Changing an antibody Fv against an ArsR family regulator

A glutamate on a target loop sits in the middle of this site, met by both side chain and backbone of the antibody's light chain. The target is an ArsR family transcriptional regulator from a Candidatus Woesearchaeota archaeon. All structures and binding outcomes here are computed, and none has been checked by experiment.

Target sequence: MKSLRFPPGKYCEIYGFTVRNRVVEYFLENLGTEIAVGDMAKEIGISRPKAYQIIDELMRRNYVLKDRIIGKTQLYQLNKDNLIVKIFMRNFNECLNIIVEEHSKKKTSNSSARIAVSAKGI

Starting Fv: VH: QVQLVQSGPEVKKPGTSMKISCKASGFIFSGAGIQWVRQARGQRLEWIGWIRNRSSATNYAQKFQERVTITRDMSTSTAYMELSSLRSEDTAVYYCAARTLGQPGQEYWGQGTLVTVSS VL: DIQMTQSPSSLSASVGDRVTITCRASQSISYGVNWYQQKPGRAPKLLIYAADLLASGVPSRFSGSGSGTDFTLTISSLQPEDFATYYCQQRSIYASTFGQGTKLEIK

Co-folded model of the target and the binder:
Amino acid sequence: MKSLRFPPGKYCEIYGFTVRNRVVEYFLENLGTEIAVGDMAKEIGISRPKAYQIIDELMRRNYVLKDRIIGKTQLYQLNKDNLIVKIFMRNFNECLNIIVEEHSKKKTSNSSARIAVSAKGI
Amino acid sequence: QVQLVQSGPEVKKPGTSMKISCKASGFIFSGAGIQWVRQARGQRLEWIGWIRNRSSATNYAQKFQERVTITRDMSTSTAYMELSSLRSEDTAVYYCAARTLGQPGQEYWGQGTLVTVSS
Amino acid sequence: DIQMTQSPSSLSASVGDRVTITCRASQSISYGVNWYQQKPGRAPKLLIYAADLLASGVPSRFSGSGSGTDFTLTISSLQPEDFATYYCQQRSIYASTFGQGTKLEIK
Repeated sequence: MKSLRFPPGKYCEIYGFTVRNRVVEYFLENLGTEIAVGDMAKEIGISRPKAYQIIDELMRRNYVLKDRIIGKTQLYQLNKDNLIVKIFMRNFNECLNIIVEEHSKKKTSNSSARIAVSAKGI
Repeated sequence: QVQLVQSGPEVKKPGTSMKISCKASGFIFSGAGIQWVRQARGQRLEWIGWIRNRSSATNYAQKFQERVTITRDMSTSTAYMELSSLRSEDTAVYYCAARTLGQPGQEYWGQGTLVTVSS
Repeated sequence: DIQMTQSPSSLSASVGDRVTITCRASQSISYGVNWYQQKPGRAPKLLIYAADLLASGVPSRFSGSGSGTDFTLTISSLQPEDFATYYCQQRSIYASTFGQGTKLEIK
């Protein structure tokens, strides 16, 4: 069996299954963790050249920032203070709230199921 | 309700292995990154490693790289951390912690598992 | 690996005080820093993530700031339940490091 890949989630389901959206979703799911492009490319199942193409686009838009270097590896993070990125962050949180609400409905109609509630923000 | 429940305390002899379970209830386990942290009595928190969000990919602190294995079982919503070749300095409380993908700022911690390594 | 150095190592303060705890990274990083509160015999609790974002259910008297090498946790008006040990944590995809902790005691 091949190595596991980072499958697209609810954000991509709602806004479209594009490479750009898969990259944005990856950053959103790892907010507060410095990201390596090579590991991201492998995990979401795209080529390194395509991953860097998307990263370059996101940096030109000021959505992604370079962070520090570990050895030869450049790390990146989402620009959480950019106003458009804040829209992405809010949309992402609402996508996850939908998943939690669907889980809660399923639990209340199915006595045998246990449902995670941790997705709601406070 | 949301919980991470760890397996009970263990007393181990040097040179053996231990494996701690961390069972999640009440949230979507498959999307959660799981980190493992330990704390010896009176000491700082020490990061051991993690299994990443939506993945089986793992990263370990260099100190533990040759002795630790972190895994998860999606069917039982349980993460595991195994530490081999135990020494007395491995005596500590071991914690699992998870963030859910629905709330990047929501992080849950297990109750901790005391592992005592003595002859 | 990144070293995270906290200051002060301990601090005495009174209820109502403004308290500031700092954390210095051994090399420049962006905002991949968390702050935790830990009470004796209990698991840590996330207060701040991504340097300045408040974790769910955490009172607004807690705030974080910083980027690069210098990061700060501030408690604007100390409450009785805030006496605890505080840790910063740096995080990357590959590794994480905790600071040595700051013990906050009642004066």

Antibody residues are called heavy or light and numbered sequentially along each chain, without a standard antibody scheme. That central glutamate is target E34. At the start, the light chain also reaches target D67, R68 and K80, while the heavy chain faces acidic target E29, D39 and E43 and nonpolar L96 and I99. Each variant is compared with the parent sequence, the best design up to that point.

1. How do light Y31D and G32N affect the predicted favourability of binding? Result: It drops sharply, and the parent sequence stays. In CDR-L1, Y31 lies against target Q77, L78 and K80 and hydrogen bonds to the L78 backbone. Aspartate trades this for a salt bridge to K80 and a hydrogen bond to Q77. Light N32 bonds to target E34 and D67, but the pose shifts and light Q90 loses E34. The new polar contacts seem a poor substitute for the ring's packing.

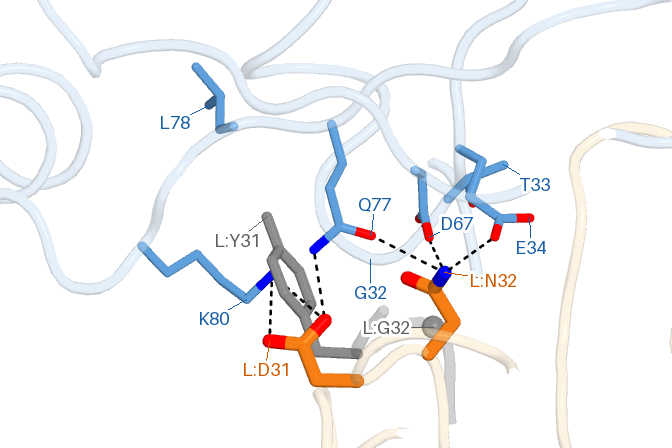
Light Y31D and G32N near target E34, D67, Q77, L78 and K80, with old side chains gray, new ones orange and target residues blue. Here and below, any dashes link polar atoms that lie close in one sampled model; the text goes by what most predictions agree on, which may be fewer bonds.

2. Should light G32T with I93L be considered a gain-of-binding variant? Result: No, it loses predicted binding and is set aside. Threonine packs against target G32 and E34, which glycine hardly reaches. In CDR-L3, L93 touches E34 but lacks the backbone hydrogen bond that I93 makes to it. The pose moves and light Q90 also releases E34, suggesting that the pair disturbs the fit around this glutamate.

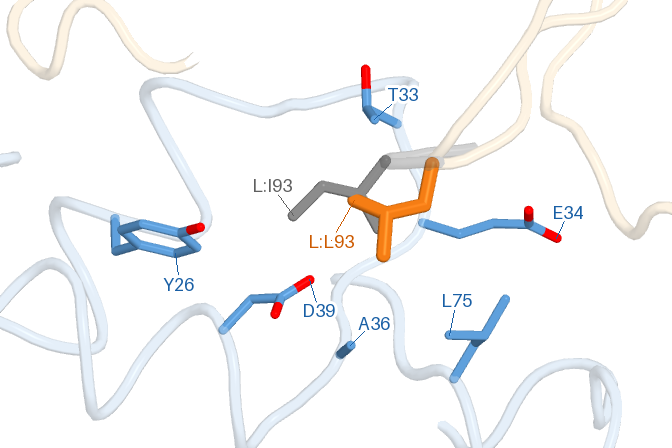
Light I93L with target Y26, T33, E34, A36, D39 and L75.

3. Should I expect heavy N53W with light D52G to boost binding? Result: No, expect a steep decline, so neither is kept. In the parent sequence, heavy N53 in CDR-H2 hydrogen bonds to the target E29 backbone, and light D52 in CDR-L2 pairs with target K80. The variant cannot be placed reliably on the target, so its contacts offer no explanation.

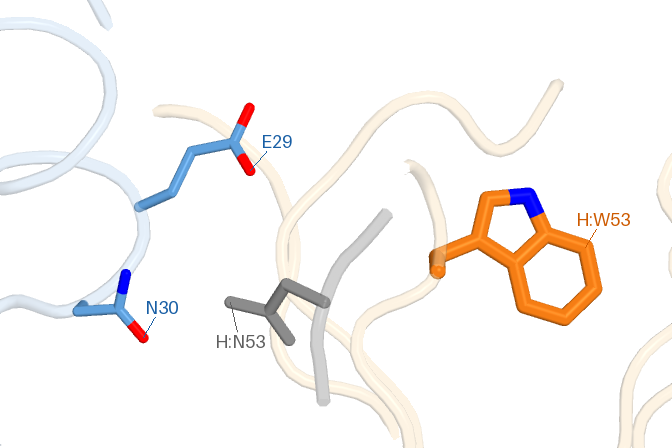
Heavy N53W beside target E29 and N30.

4. Is the target predicted to be bound less tightly after heavy F27M and light L53Q? Result: Yes, much less tightly, and both are discarded. Heavy F27 in CDR-H1 rests on target A116, and light L53 grazes target L31 and K80. Neither replacement keeps a stable contact, and light Q90 again loses target E34. These small losses do not fully explain so large a fall.

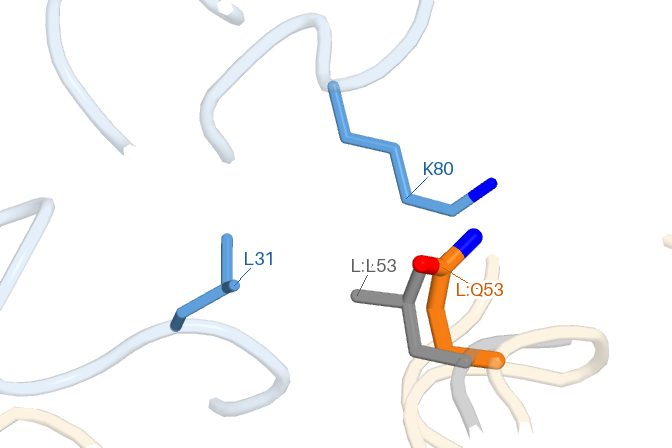
Light L53Q with target L31 and K80.

5. Is predicted binding diminished in the variant with heavy G31Y and light S30N? Result: No, it is enhanced, and this becomes the parent sequence. Heavy Y31 in CDR-H1 lays a ring on target I99, where glycine has no lasting contact. Light N30 keeps its backbone bond to target D67, packs against it and adds a hydrogen bond to the K66 backbone. A ring suits a nonpolar helix surface and an amide suits an exposed strand, so either change may contribute.

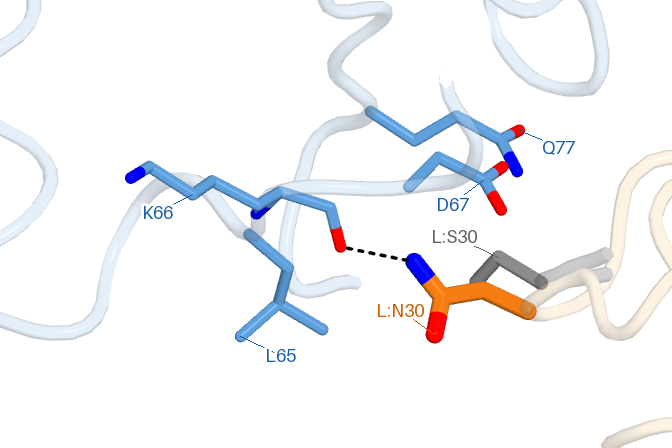
Light S30N with target L65, K66, D67 and Q77.

6. What happens to the computed favourability of binding with heavy G102I, light D52E and light L53I? Result: It goes far down, leaving the parent sequence in place. Heavy I102 in CDR-H3 gains packing on target L96 and V100, and light E52 preserves the salt bridge to target K80. However, light I53 loses a faint contact, heavy S55 lets go of target E43, and light Q27 leaves target R68. The cause is unclear, but added packing does not guarantee a better interface.

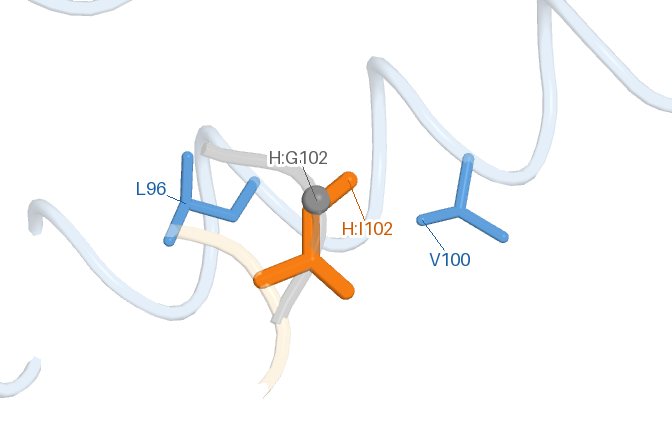
Heavy G102I with target L96 and V100.

7. Does light I93L with Y94I count as a gain-of-binding variant? Result: No, predicted binding weakens, and the pair is not adopted. Light L93 retains the backbone bond to target E34 and adds contact with I35. Light Y94 packs on target A36, D39 and T73 and hydrogen bonds to D39, whereas isoleucine reaches only I70. Giving up the tyrosine's contacts may be the cost here.

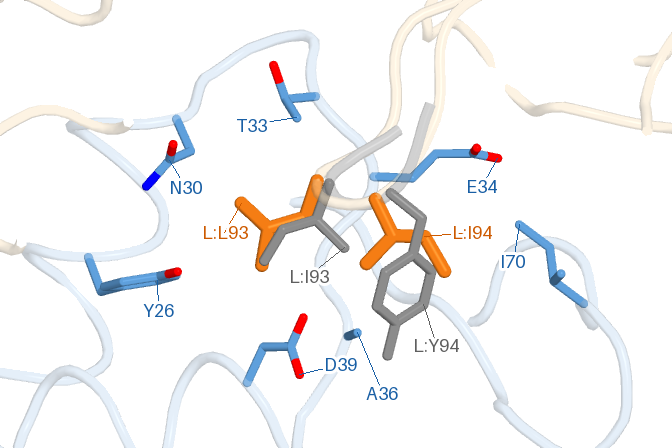
Light I93L and Y94I with target Y26, N30, T33, E34, A36, D39 and I70.

8. Should I expect a boost in binding from heavy G102A, light D52Y and light S92G? Result: No, expect a large decline; the parent sequence stands. Heavy A102 only brushes the helix around target L96. Light Y52 packs on target K80 but cannot pair with its charge. Light G92 gives up serine's packing on target E34, and light Q90 loses its bonds to E34 and R68. Weakening both polar patches plausibly explains the drop.

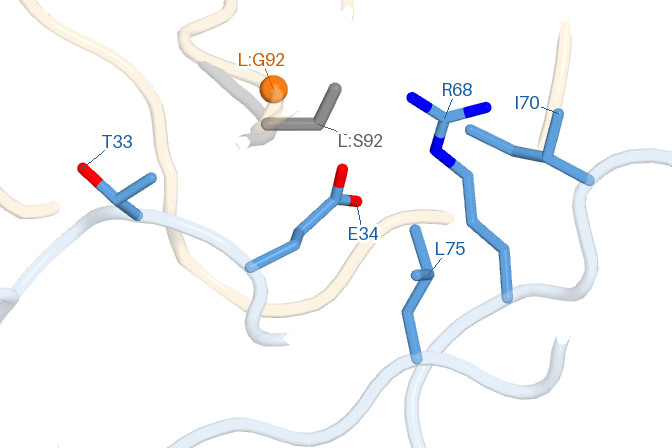
Light S92G with target T33, E34, R68, I70 and L75.

9. Will the modelled complex hold less tightly after light G32A, I93L and Y94I? Result: No, more tightly, and all three enter the parent sequence. Light A32 packs on target E34, light L93 packs on target Y26 and I35 while keeping its backbone bond to E34, and light I94 meets target I70. Nearby, light I29 gains contacts with target E34 and Q77. Only G32A separates this from variant 7, so alanine makes the difference in this background. Its methyl group probably fills space beside E34 without the disruption seen in the asparagine and threonine variants.

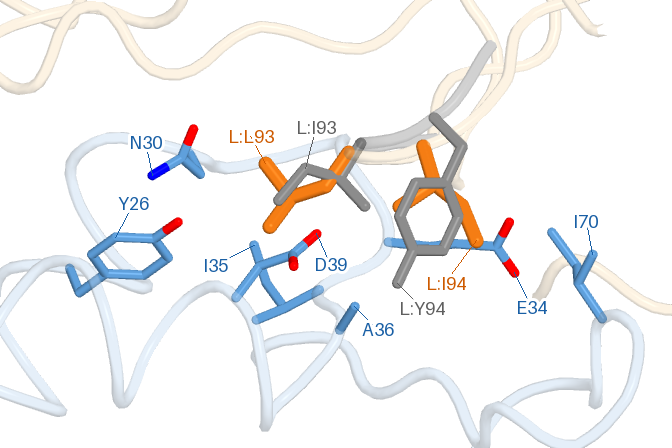
Light I93L and Y94I with target Y26, N30, E34, I35, A36, D39 and I70.

10. Is computed binding diminished by light I29R with R91H? Result: Yes, greatly, so neither is carried forward. Light I29 packs between target E34 and R68 and bonds to Q77 through its backbone. Arginine forms a salt bridge with E34 but brings positive charge close to R68. Light H91 touches target T33 and lacks the backbone bond of R91 to E34. The pose shifts, and repulsion and lost backbone bonds may outweigh the new ion pair.

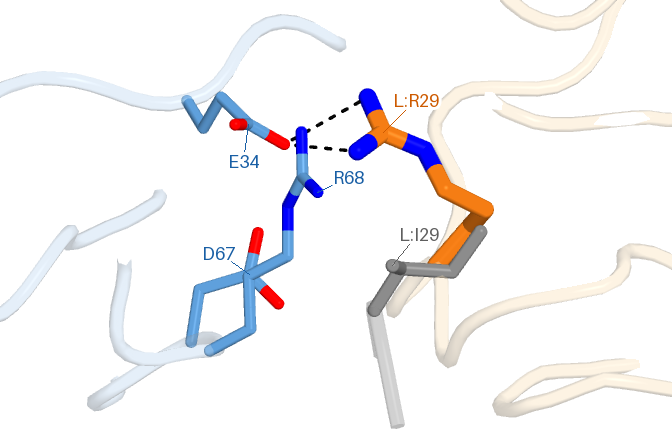
Light I29R with target E34, D67 and R68.

11. How is the predicted favourability of binding affected by light N30E and Y31M? Result: It falls a long way, and the parent sequence is retained. Light N30 hydrogen bonds to target D67, whereas glutamate sets a like charge beside it. Light M31 keeps only the packing on target K80, losing tyrosine's wider contact and its bond to the L78 backbone. Both changes look unfavourable.

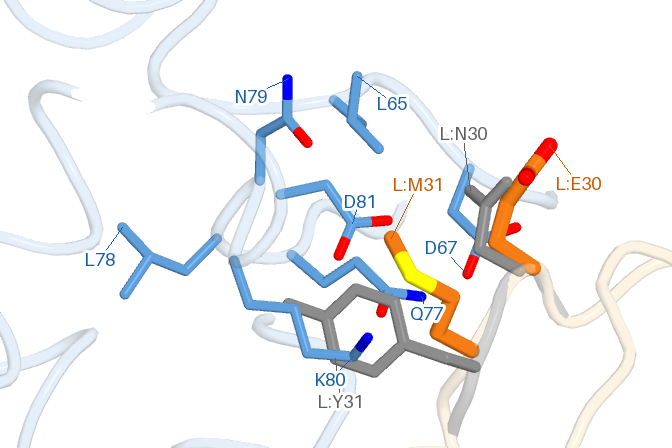
Light N30E and Y31M with target L65, D67, Q77, L78, N79, K80 and D81.

12. Is heavy R54M with light S28Y and I29Y a gain-of-binding variant? Result: No, it suffers a large predicted loss and is dropped. Heavy R54 in CDR-H2 forms salt bridges with target E25 and E29 and bonds to the P7 backbone; methionine only packs on F6. Light Y28 scarcely reaches target R68, while light Y29 still packs on E34 and R68 but loses the backbone bond to Q77. The pose shifts, and removing positive charge from an acidic patch is a likely contributor.

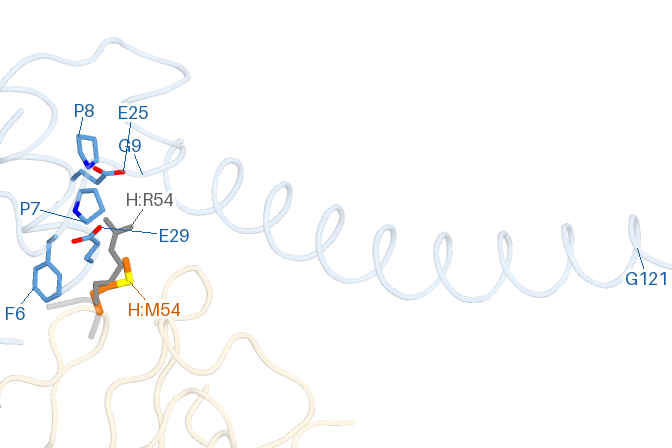
Heavy R54M with target F6, P7, P8, G9, E25 and E29.

13. Should I expect light S28L with Y49N to boost binding? Result: Yes, a boost is predicted, giving a new parent sequence. Where serine makes only glancing contact, light L28 packs on target D67 and forms a backbone hydrogen bond with R68. Light N49, in the framework, loses tyrosine's slight touch on target L31. The pose adjusts, and heavy Q103 reaches target L31 and N93. Closer pairing with the target strand may help, though neither change is tested alone.

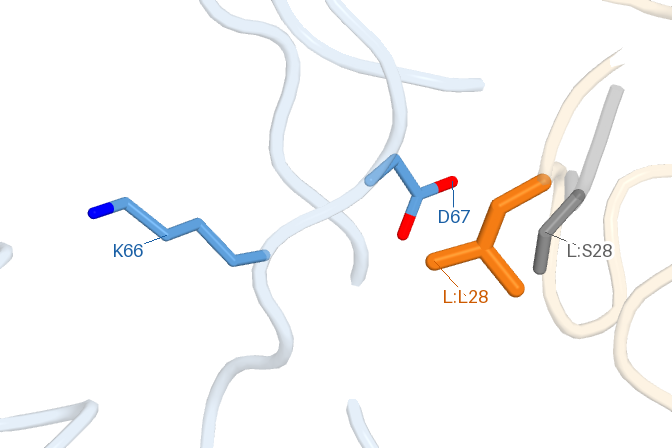
Light S28L with target K66 and D67.

14. Is the target expected to be bound less tightly after heavy N53D, light Y31G and light D52Y? Result: Yes, far less tightly, so the parent sequence remains. Heavy D53 loses asparagine's hydrogen bond to target E29. Light G31 gives up packing on target L65 and K80 and bonds to Q77 and D81. Light Y52 packs on and hydrogen bonds to target K80 and D81, but the salt bridge is gone. Its new contacts apparently cannot cover the combined losses.

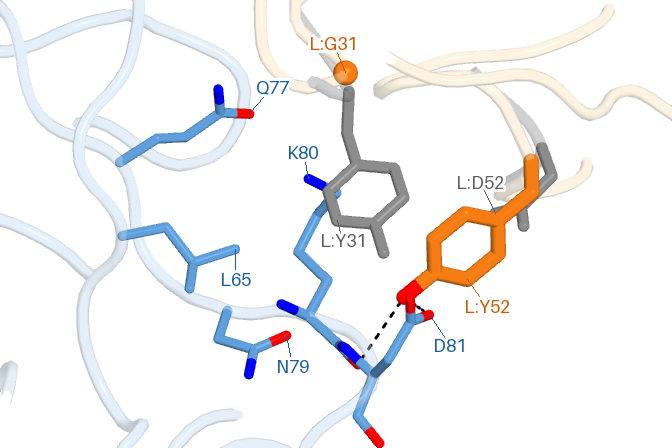
Light Y31G and D52Y with target L65, Q77, N79, K80 and D81.

15. Is predicted binding diminished in the heavy R52E, R99Y and G102S variant? Result: Yes, diminished, and none is kept. Heavy R52 in CDR-H2 pairs with target D39 and E43, while glutamate loses those bridges and faces E43 with a like charge. In CDR-H3, Y99 lacks arginine's hydrogen bond to target T33, and S102, like glycine, only skims target N93 and L96. The charge reversal is the most obvious suspect.

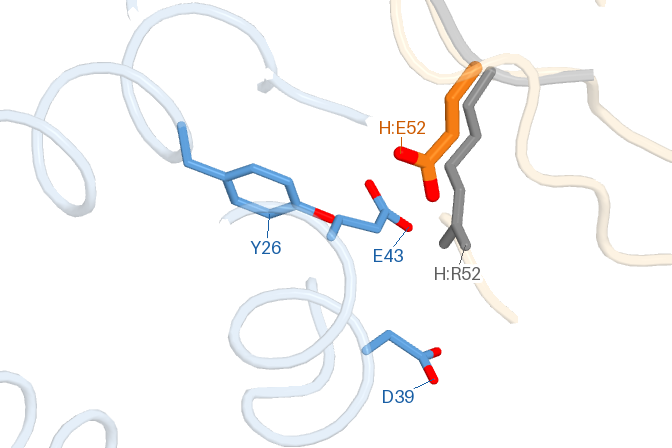
Heavy R52E with target Y26, D39 and E43.

Variant 13 is the best design overall, with a confidently modelled interface and far better predicted binding than the start. It carries heavy G31Y and light S28L, S30N, G32A, Y49N, I93L and Y94I.

Final Fv: VH: QVQLVQSGPEVKKPGTSMKISCKASGFIFSYAGIQWVRQARGQRLEWIGWIRNRSSATNYAQKFQERVTITRDMSTSTAYMELSSLRSEDTAVYYCAARTLGQPGQEYWGQGTLVTVSS VL: DIQMTQSPSSLSASVGDRVTITCRASQLINYAVNWYQQKPGRAPKLLINAADLLASGVPSRFSGSGSGTDFTLTISSLQPEDFATYYCQQRSLIASTFGQGTKLEIK

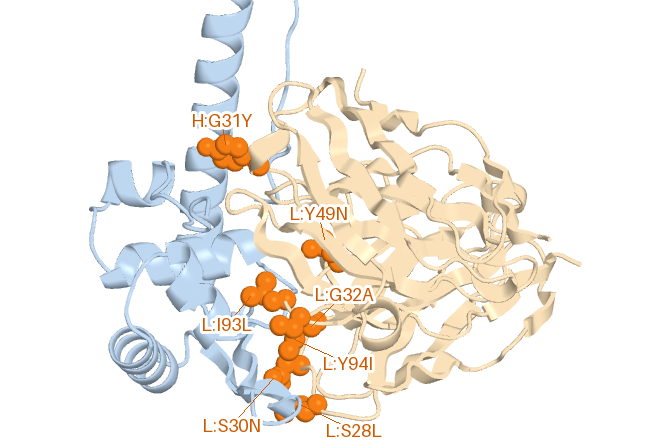
The final complex, with the target pale blue, the Fv pale orange and side chains that differ from the start as orange spheres.

What does this target want? The changes come in groups, so most preferences are inferred. Around target E34, the predictions favor a small alanine at light 32, hydrogen bonding from light Q90, and backbone bonds from light 91 and 93. Leucine at light 93 and isoleucine at light 94 are favored only alongside that alanine. Along the target strand from L65 to R68, they favor nonpolar side chains at light 28 and 29 and a neutral amide at light 30. Near target K80, they favor keeping light Y31 and D52; even the variant with glutamate at 52 fares poorly.

On the heavy chain, the predictions favor arginines at 52 and 54 facing target D39, E43 and E29, asparagine at 53, and a tyrosine ring at 31 against target I99. They disfavor acids beside target D67 or E43, extra positive charge beside R68, larger polar side chains at light 32, and new contacts bought at the price of the hydrogen bonds around target E34.